Designing a nanobody against a Percidae S100 protein

The site on this S100 protein, from the perch family (Percidae), poses a problem of mixed chemistry. Its helices present methionine, leucine, isoleucine and phenylalanine side chains, with charged glutamates and lysines close by. A binder has to cover the nonpolar surface while leaving each charge either a partner or access to water.

Target sequence: MSKLQTAMAILIEVFHSYSGKEGDKNKLNKSELKNLLKTELKIDGGDSREIEGMMRELDADRDGEVNFQEYVTLVAAMTMISNEFFQK

Starting nanobody sequence: QVQLVESGGGLVQPRGSLRLSCAASGFTISLALVSWYRQAPGKEREMVSTIFSLYDGTNYSDSVKGRFTISRDNAKNTVYLHMNSLKPEDTAVYYCNARALRANPWGQGTQVTVSS

Computed backbone of the complex, before any changes:
């Protein structure tokens, strides 16, 4: 596999390793999102109020959970913002 | 609904200190790149400092390195600029800007005046 194909496979594996733990195995609940952010991105989700705010930014269909499309959108946005940060 | 509000500006003597605040609403600073800019009369707006949580990353312009410190308080959803050893050339309107997931807001600015 190419480097890009490998990166995409890892991105998918990371999502499912957190979404598969409880509840709907194809979506991230608040606890799963908090764990993913802290472990994979070193972003402390903080207390319930802070993680609720992050959920509201990510949860485009307002079902209280983050689906795969919303997760990929987050990763893409963070990648673009990271690229901007490194150019400053 | 997405908003940044700066505060903490004022008149200060040379070599003095000041803390600016940039309070965010409608988005979380934990997922944003937040920057301070300043604009002095007759000059172009320039970047002062930037902070991004993803890499515990901060950047500073050469003119403020060692004198200014950017920090954040995620619980208050607020970014700070701690300004020390202030000089007359630091006199400007200071603006905060955020590159958030879905928005790129600017604040209205806060005036900092350094005079003897």
């Amino acid at each position: 596999m190419s480097k890009l194909q490998t990166a995409m496979a890892i991105l998918i594996e990371v999502f499912h390793s957190y979404s598969g733990k409880e509840g709907d195995k194809n979506k991230l609940n608040k606890s799963e999102l908090k764990n993913l952010l802290k472990t994979e991105l070193k972003i402390d989700g903080g207390d319930s109020r802070e993680i609720e705010g992050m959920m509201r930014e990510l949860d485009a269909d307002r079902d209280g959970e983050v689906n795969f499309q919303e997760y990929v959108t987050l990763v893409a946005a963070m990648t673009m913002i990271s690229n901007e940060f490194f150019q400053k | 609904q997405v908003q940044l509000v700066e505060s903490g500006g004022g008149l200060v003597q040379p070599r003095g200190s000041l803390r600016l605040s940039c309070a965010a609403s409608g988005f979380t600073i934990s997922l944003a790149l937040v920057s301070w800019y300043r604009q002095a009369p007759g000059k172009e707006r320039e970047m002062v400092s930037t902070i991004f949580s993803l890499y515990d990353g901060t950047n500073y312009s050469d003119s403020v390195k060692g004198r200014f410190t950017i920090s954040r308080d995620n619980a208050k959803n607020t970014v700070y600029l701690h300004m020390n050893s202030l000089k007359p050339e630091d006199t400007a309107v200071y603006y905060c800007n955020a590159r958030a997931l879905r928005a790129n807001p600017w604040g209205q600015g806060t005036q900092v005046t350094v005079s003897s």

All structures and outcomes here are computed rather than measured, by predicting each complex and evaluating its interface. Residues are numbered sequentially along each chain, not by an antibody scheme.

In the starting model, the binder's CDR1 loop reaches from target Met54 to Lys88, CDR2 lies against the helix running from Met78 to Phe86, and CDR3 meets Glu57, Glu84 and nearby nonpolar residues. Each variant adds mutations to the best design so far, called the baseline, and is compared with it.

1. T58I/N59E changes neighboring CDR2 residues: Thr58 only grazes target Phe85, and Asn59 grazes Phe85 and Lys88. Predicted affinity increases, and this variant becomes the baseline. Glu59 now rests against Phe85, Ile58 remains marginal, and binder Ser53 gains contact with target Ile43. A better-seated loop may be the reason, but neither mutation can be credited alone.

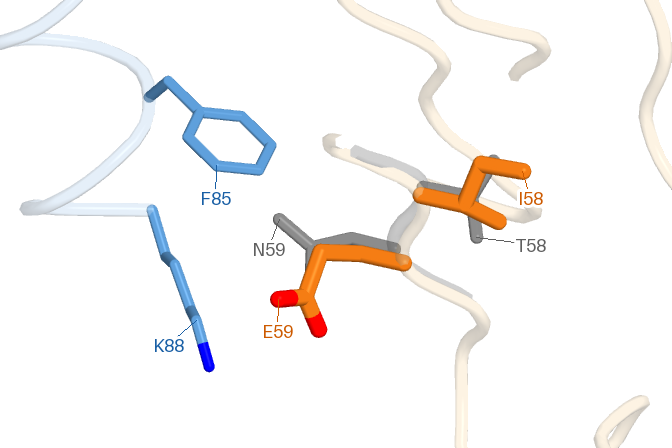
N59E and T58I beside target Phe85 and Lys88, with old side chains in gray, new ones in orange and target residues in blue. Each close-up shows one of several predicted models, with close polar atoms joined by dashes; the text goes by what most predictions agree on, which may be fewer bonds.

2. T50D/R99L replaces Thr50, which lies against target Phe85, and CDR3 Arg99, which contacts Ile81 and forms a salt bridge with Glu84. Predicted binding is essentially unchanged, so the baseline stays. Leu99 keeps the packing without the charge pair, while Asp50 forms a salt bridge with target Lys88 and binder Ser35 hydrogen-bonds to the same lysine. The new polar interactions may offset the lost one.

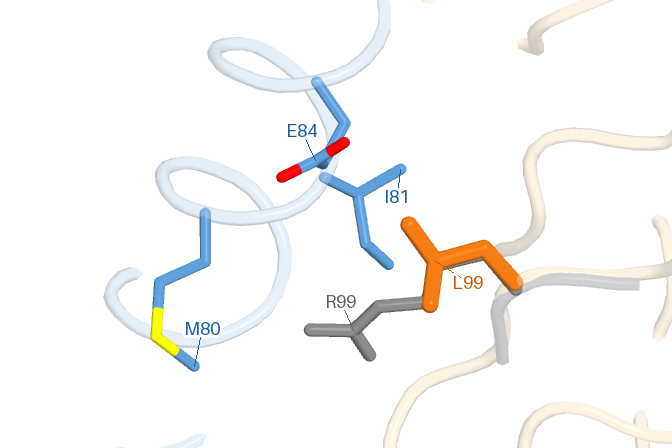
R99L with target Met80, Ile81 and Glu84.

3. E59Y/A100D alters Glu59, which sits on target Phe85, and CDR3 Ala100, which just brushes Ile81. The pair is expected to reduce affinity greatly and is dropped. Tyr59 contacts Lys88 instead of Phe85, and binder Ser53 and Leu54 both lose target Ile43. Asp100 brings a charge near nonpolar Ile81, so either that mismatch or the lost CDR2 packing could be responsible.

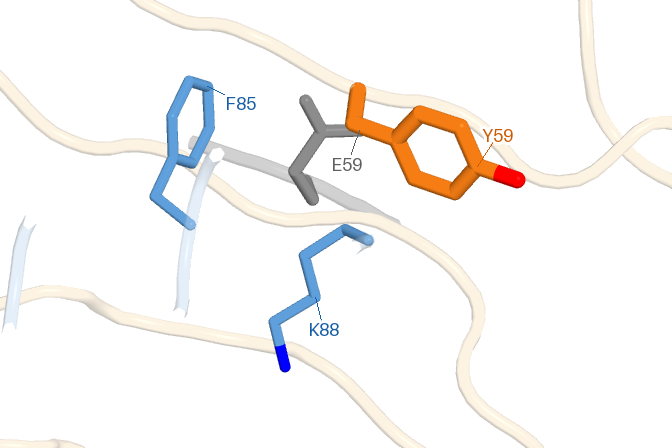
E59Y with target Phe85 and Lys88.

4. F52L/Y55F changes two CDR2 aromatics. Phe52 contacts target Met78, Ile81, Ser82 and Phe85, while Tyr55 lies against Ser82 and Phe86 and hydrogen-bonds to Ser82. Predicted affinity decreases, and the baseline is kept. Leu52 no longer reaches Met78 or Ile81, and Phe55 retains its packing but lacks the bonding hydroxyl. Both poorer coverage of the helix and the missing hydrogen bond are plausible costs.

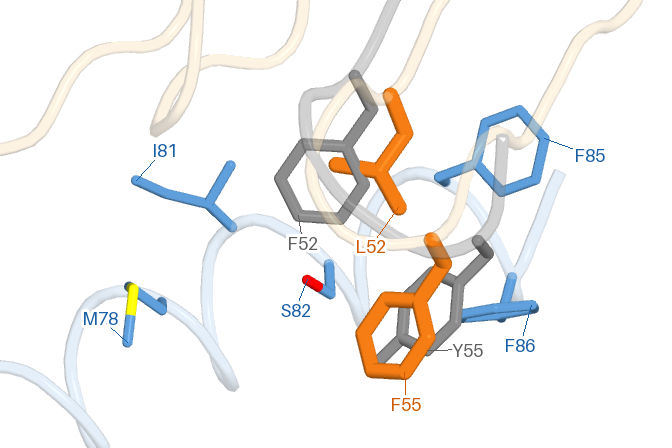
F52L and Y55F with target Met78, Ile81, Ser82, Phe85 and Phe86.

5. A32S/E59N mutates CDR1 Ala32, which has no consistent target contact, and returns Glu59, on target Phe85, to asparagine. Predicted affinity stays about level, and neither mutation is adopted. Ser32 also stays off the target, and Asn59 still contacts Phe85. The negative charge at 59 therefore seems dispensable, which hints that T58I mattered in variant 1, although its marginal contact does not explain how.

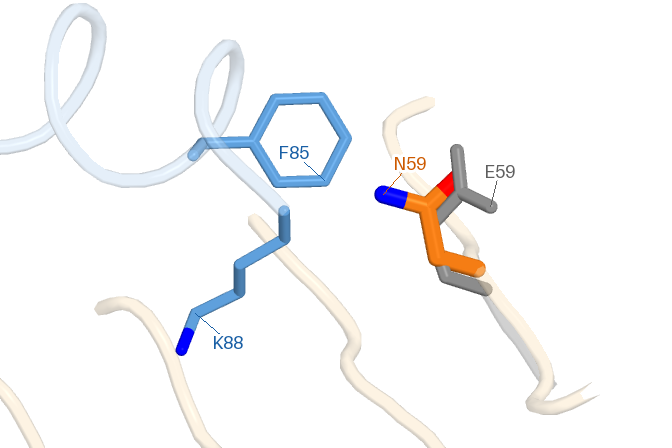
E59N with target Phe85 and Lys88.

6. F52W/E59I enlarges the ring that covers target Met78, Ile81, Ser82 and Phe85, and makes the residue at 59, also on Phe85, nonpolar. Predicted binding is improved, and both mutations join T58I in the new baseline. Trp52 keeps the old contacts and adds a hydrogen bond to Ser82, while Ile59 touches both Phe85 and Lys88. Binder Thr28 and Tyr37 gain hydrogen bonds to target Glu57 and Lys88, respectively, though binder Leu101 loses Met78. An indole offers a broad face and an NH donor, which plausibly suits a serine set among hydrophobic residues, but the gain belongs to the pair.

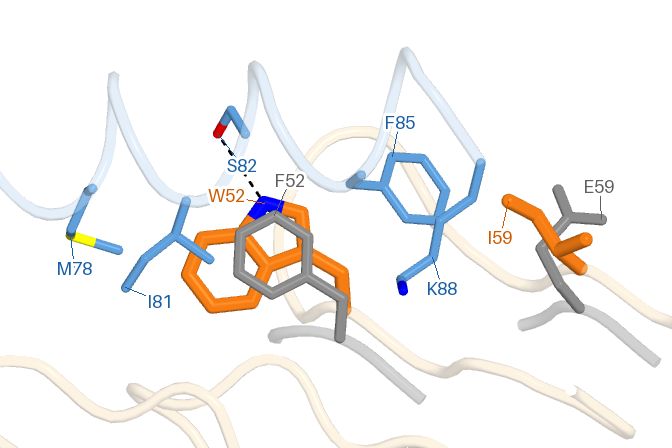
F52W and E59I with target Met78, Ile81, Ser82, Phe85 and Lys88.

7. T28H/R102F changes two partners of target Glu57. Thr28 in CDR1 hydrogen-bonds to it through both backbone and side chain and also touches Met54, while Arg102 in CDR3 bonds to the glutamate's backbone. Predicted affinity decreases sharply, and the variant is discarded. The model finds no reliable placement for this binder, so new contacts cannot be read. Rings at these positions may be unable to reproduce the hydrogen bonding around Glu57.

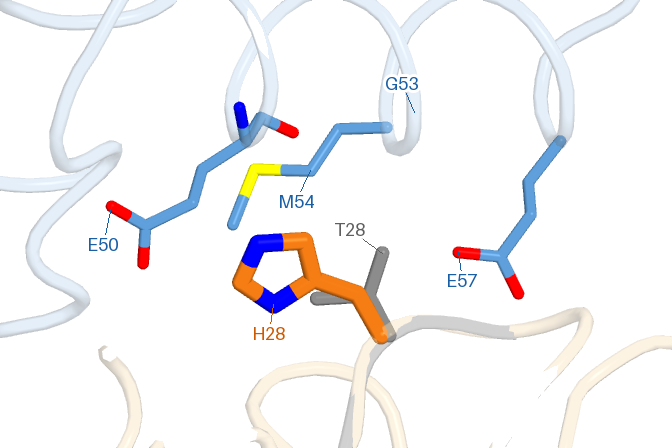
T28H, overlaid on the baseline pose, with target Glu50, Gly53, Met54 and Glu57.

8. L33H/Y55N replaces CDR1 Leu33, which contacts target Ile81, Phe85 and Lys88, and Tyr55, which lies on Ser82 and Phe86. Predicted binding is greatly reduced, leaving the baseline in place. The modelled complex is too uncertain to assign contacts. Both mutations put more polar groups against a largely hydrophobic helix face, where shedding their water would probably be costly.

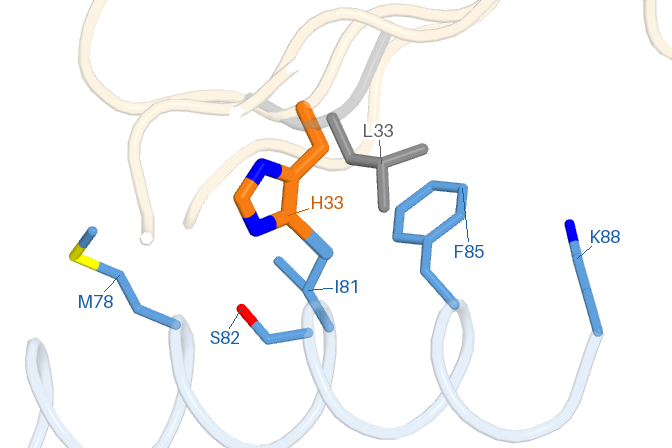
L33H with target Met78, Ile81, Ser82, Phe85 and Lys88.

9. S53F/I59M mutates CDR2 Ser53, next to target Ile43, and Ile59, on Phe85 and Lys88. A large drop in predicted affinity follows, and the pair is not kept. Phe53 reaches Leu41, Ile43 and Met78, and Met59 moves to Phe86. However, binder Tyr37 and Thr50 lose target Lys88, and Trp52 loses its packing against Ser82. The pattern suggests a shifted binder, with extra contact in one place bought at the expense of fit elsewhere.

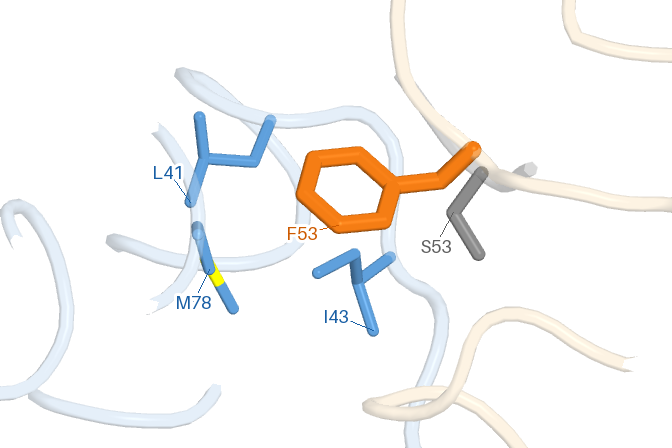
S53F with target Leu41, Ile43 and Met78.

10. D56F/R99S replaces CDR2 Asp56, which forms a salt bridge with target Lys42, and Arg99, which pairs with Glu84 and contacts Ile81. This is expected to reduce affinity substantially, so the baseline stands. Phe56 finds no lasting contact, while Ser99 still touches Ile81 but offers Glu84 only a hydrogen bond. Binder Thr28 also loses target Met54 and Glu57. The lost charge pairs and the disengaged Thr28 may each contribute.

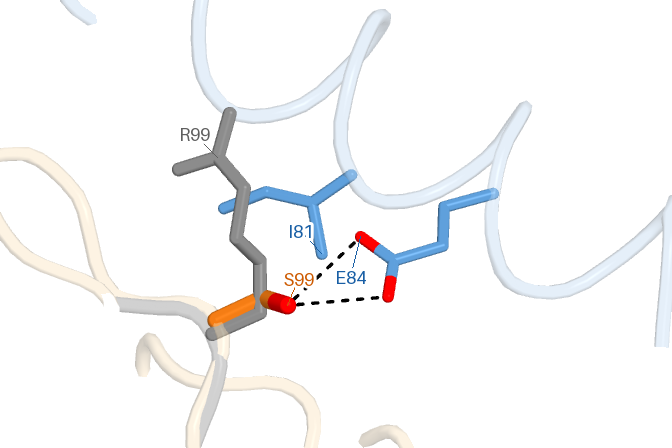
R99S with target Ile81 and Glu84.

11. L31R/S35A alters two CDR1 residues: Leu31 rests on target Ile43 and Met54, and Ser35 scarcely reaches Lys88. Predicted affinity falls steeply, and the variant is set aside. No dependable binding geometry emerges. Placing a charged arginine against nonpolar side chains is the likelier cause, though an effect of Ala35 cannot be excluded.

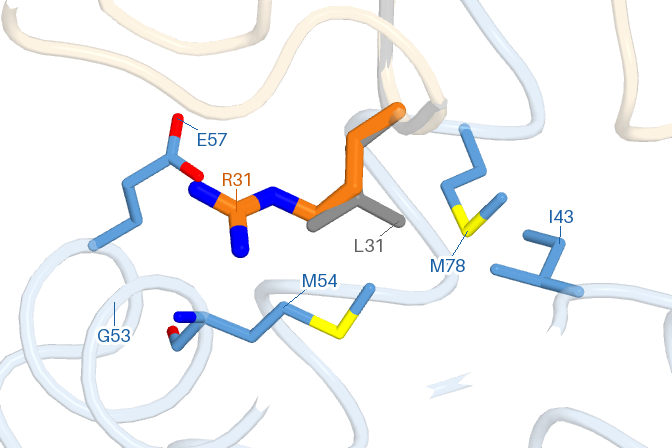
L31R, overlaid on the baseline pose, with target Ile43, Gly53, Met54, Glu57 and Met78.

12. T28I/G57L changes Thr28, the partner of target Met54 and Glu57, and CDR2 Gly57, which only skims Phe85. Predicted binding is much reduced, and neither mutation is retained. Ile28 contacts Gly53 and Met54 and keeps the backbone hydrogen bond to target Glu57, but cannot make the side-chain one. Leu57 lies on Phe85, while binder Tyr37 and Thr50 lose Lys88 and Trp52 loses its bond to Ser82. The added nonpolar contact apparently fails to repay these losses, and replacing glycine may also strain the loop.

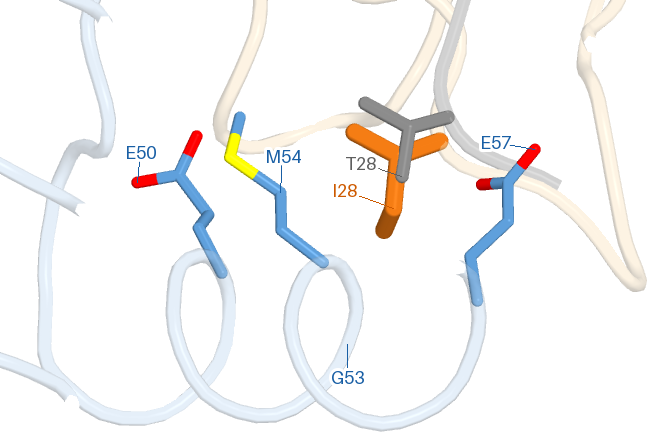
T28I with target Glu50, Gly53, Met54 and Glu57.

13. L54F/R99M replaces CDR2 Leu54, which contacts target Leu41, Ile43 and Met78, and Arg99, the partner of Ile81 and Glu84. The baseline holds, because predicted affinity decreases greatly. Phe54 trades Ile43 for Ser82, which binder Tyr55 no longer touches, and Met99 keeps the packing without the salt bridge. The ring may crowd its neighbor, and unlike in variant 2, no new salt bridge makes up for the loss of arginine.

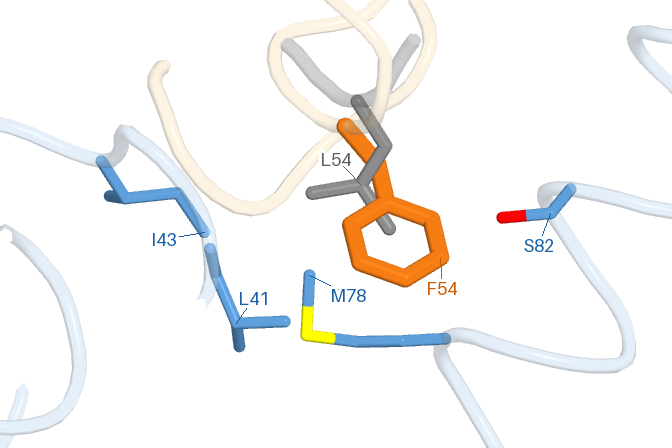
L54F with target Leu41, Ile43, Met78 and Ser82.

14. D56S/R102K mutates Asp56, paired with target Lys42, and Arg102, bonded to the backbone of Glu57. Little change in affinity is expected, and the baseline remains. Ser56 has no persistent contact, while Lys102 preserves the hydrogen bond. The Lys42 salt bridge thus appears to add little, which suggests that the loss in variant 10 came from Ser99 or from introducing phenylalanine at 56.

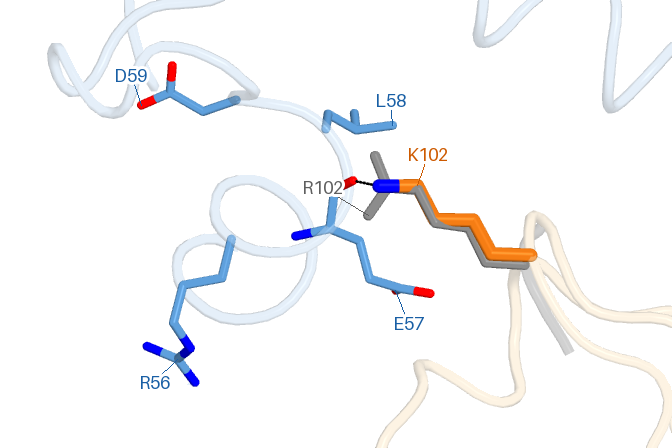
R102K with target Arg56, Glu57, Leu58 and Asp59.

15. Y55D/I59V changes Tyr55, on target Ser82 and Phe86, and Ile59, on Phe85 and Lys88. Predicted binding is reduced, so the pair is dropped. Asp55 makes no stable contact, and Val59 keeps Phe85 but not Lys88. Both side chains are shorter, and the smaller area they cover probably accounts for the result.

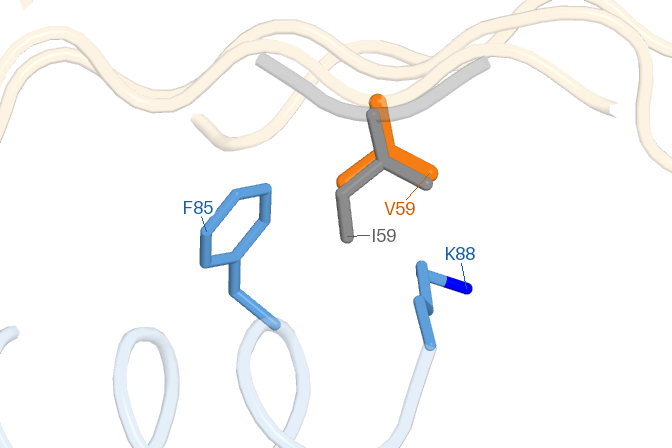
I59V with target Phe85 and Lys88.

16. W52L/I59N replaces Trp52, which covers target Met78, Ile81, Ser82 and Phe85 and hydrogen-bonds to Ser82, along with Ile59, on Phe85 and Lys88. These mutations are expected to reduce affinity severely and are not adopted. Leu52 loses Met78, Ile81 and the hydrogen bond, and Asn59 loses Lys88. As in variant 4, binder Leu33 also leaves Ile81, suggesting that a large ring at 52 both covers the helix and supports nearby packing.

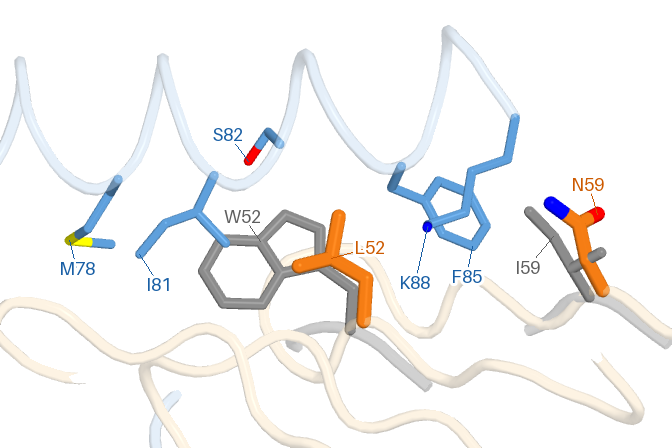
W52L and I59N with target Met78, Ile81, Ser82, Phe85 and Lys88.

The best design overall is variant 6, which carries F52W/T58I/N59I relative to the start. Its predicted binding is greatly improved over the starting nanobody, and its interface is modelled with confidence.

Final sequence: QVQLVESGGGLVQPRGSLRLSCAASGFTISLALVSWYRQAPGKEREMVSTIWSLYDGIIYSDSVKGRFTISRDNAKNTVYLHMNSLKPEDTAVYYCNARALRANPWGQGTQVTVSS

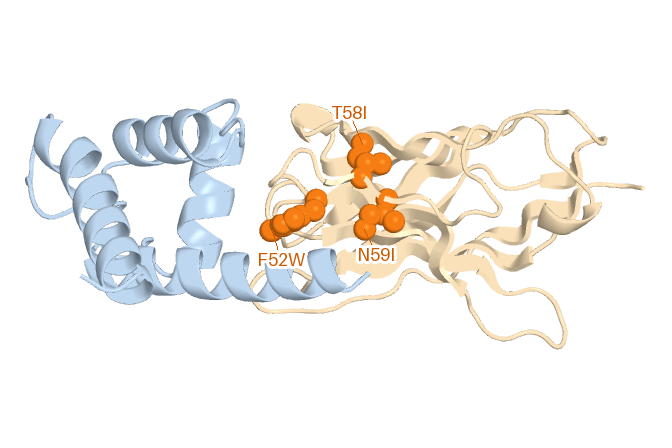
The whole final complex, with the target in pale blue, the binder in pale orange and the side chains that differ from the start as orange spheres.

What does this target want from a binder? Since the mutations come in pairs, preferences at single positions are inferences. The predictions favor broad hydrophobic coverage of the target helix from Met78 to Phe86: a large aromatic at binder position 52, with tryptophan also bonding to Ser82, supported by Tyr55, Leu33 and Ile59. Position 59 tolerates some variety, and Ile58 is retained without an evident contact role. Over target Leu41, Ile43 and Met54, the favored binder residues are leucines at 31 and 54 and a small side chain at 53.

Around this core, the predictions favor polar partners: Thr28 and a donor such as arginine or lysine at 102 for target Glu57, framework Tyr37 for Lys88, and Arg99 for Glu84, unless another interaction compensates. Binder Asp56 appears replaceable by serine. The predictions argue against shrinking the aromatics, putting charged or polar groups at 31 and 33, adding bulk at 53, 54 or 57, and trading the hydrogen bonds to target Glu57 for larger side chains.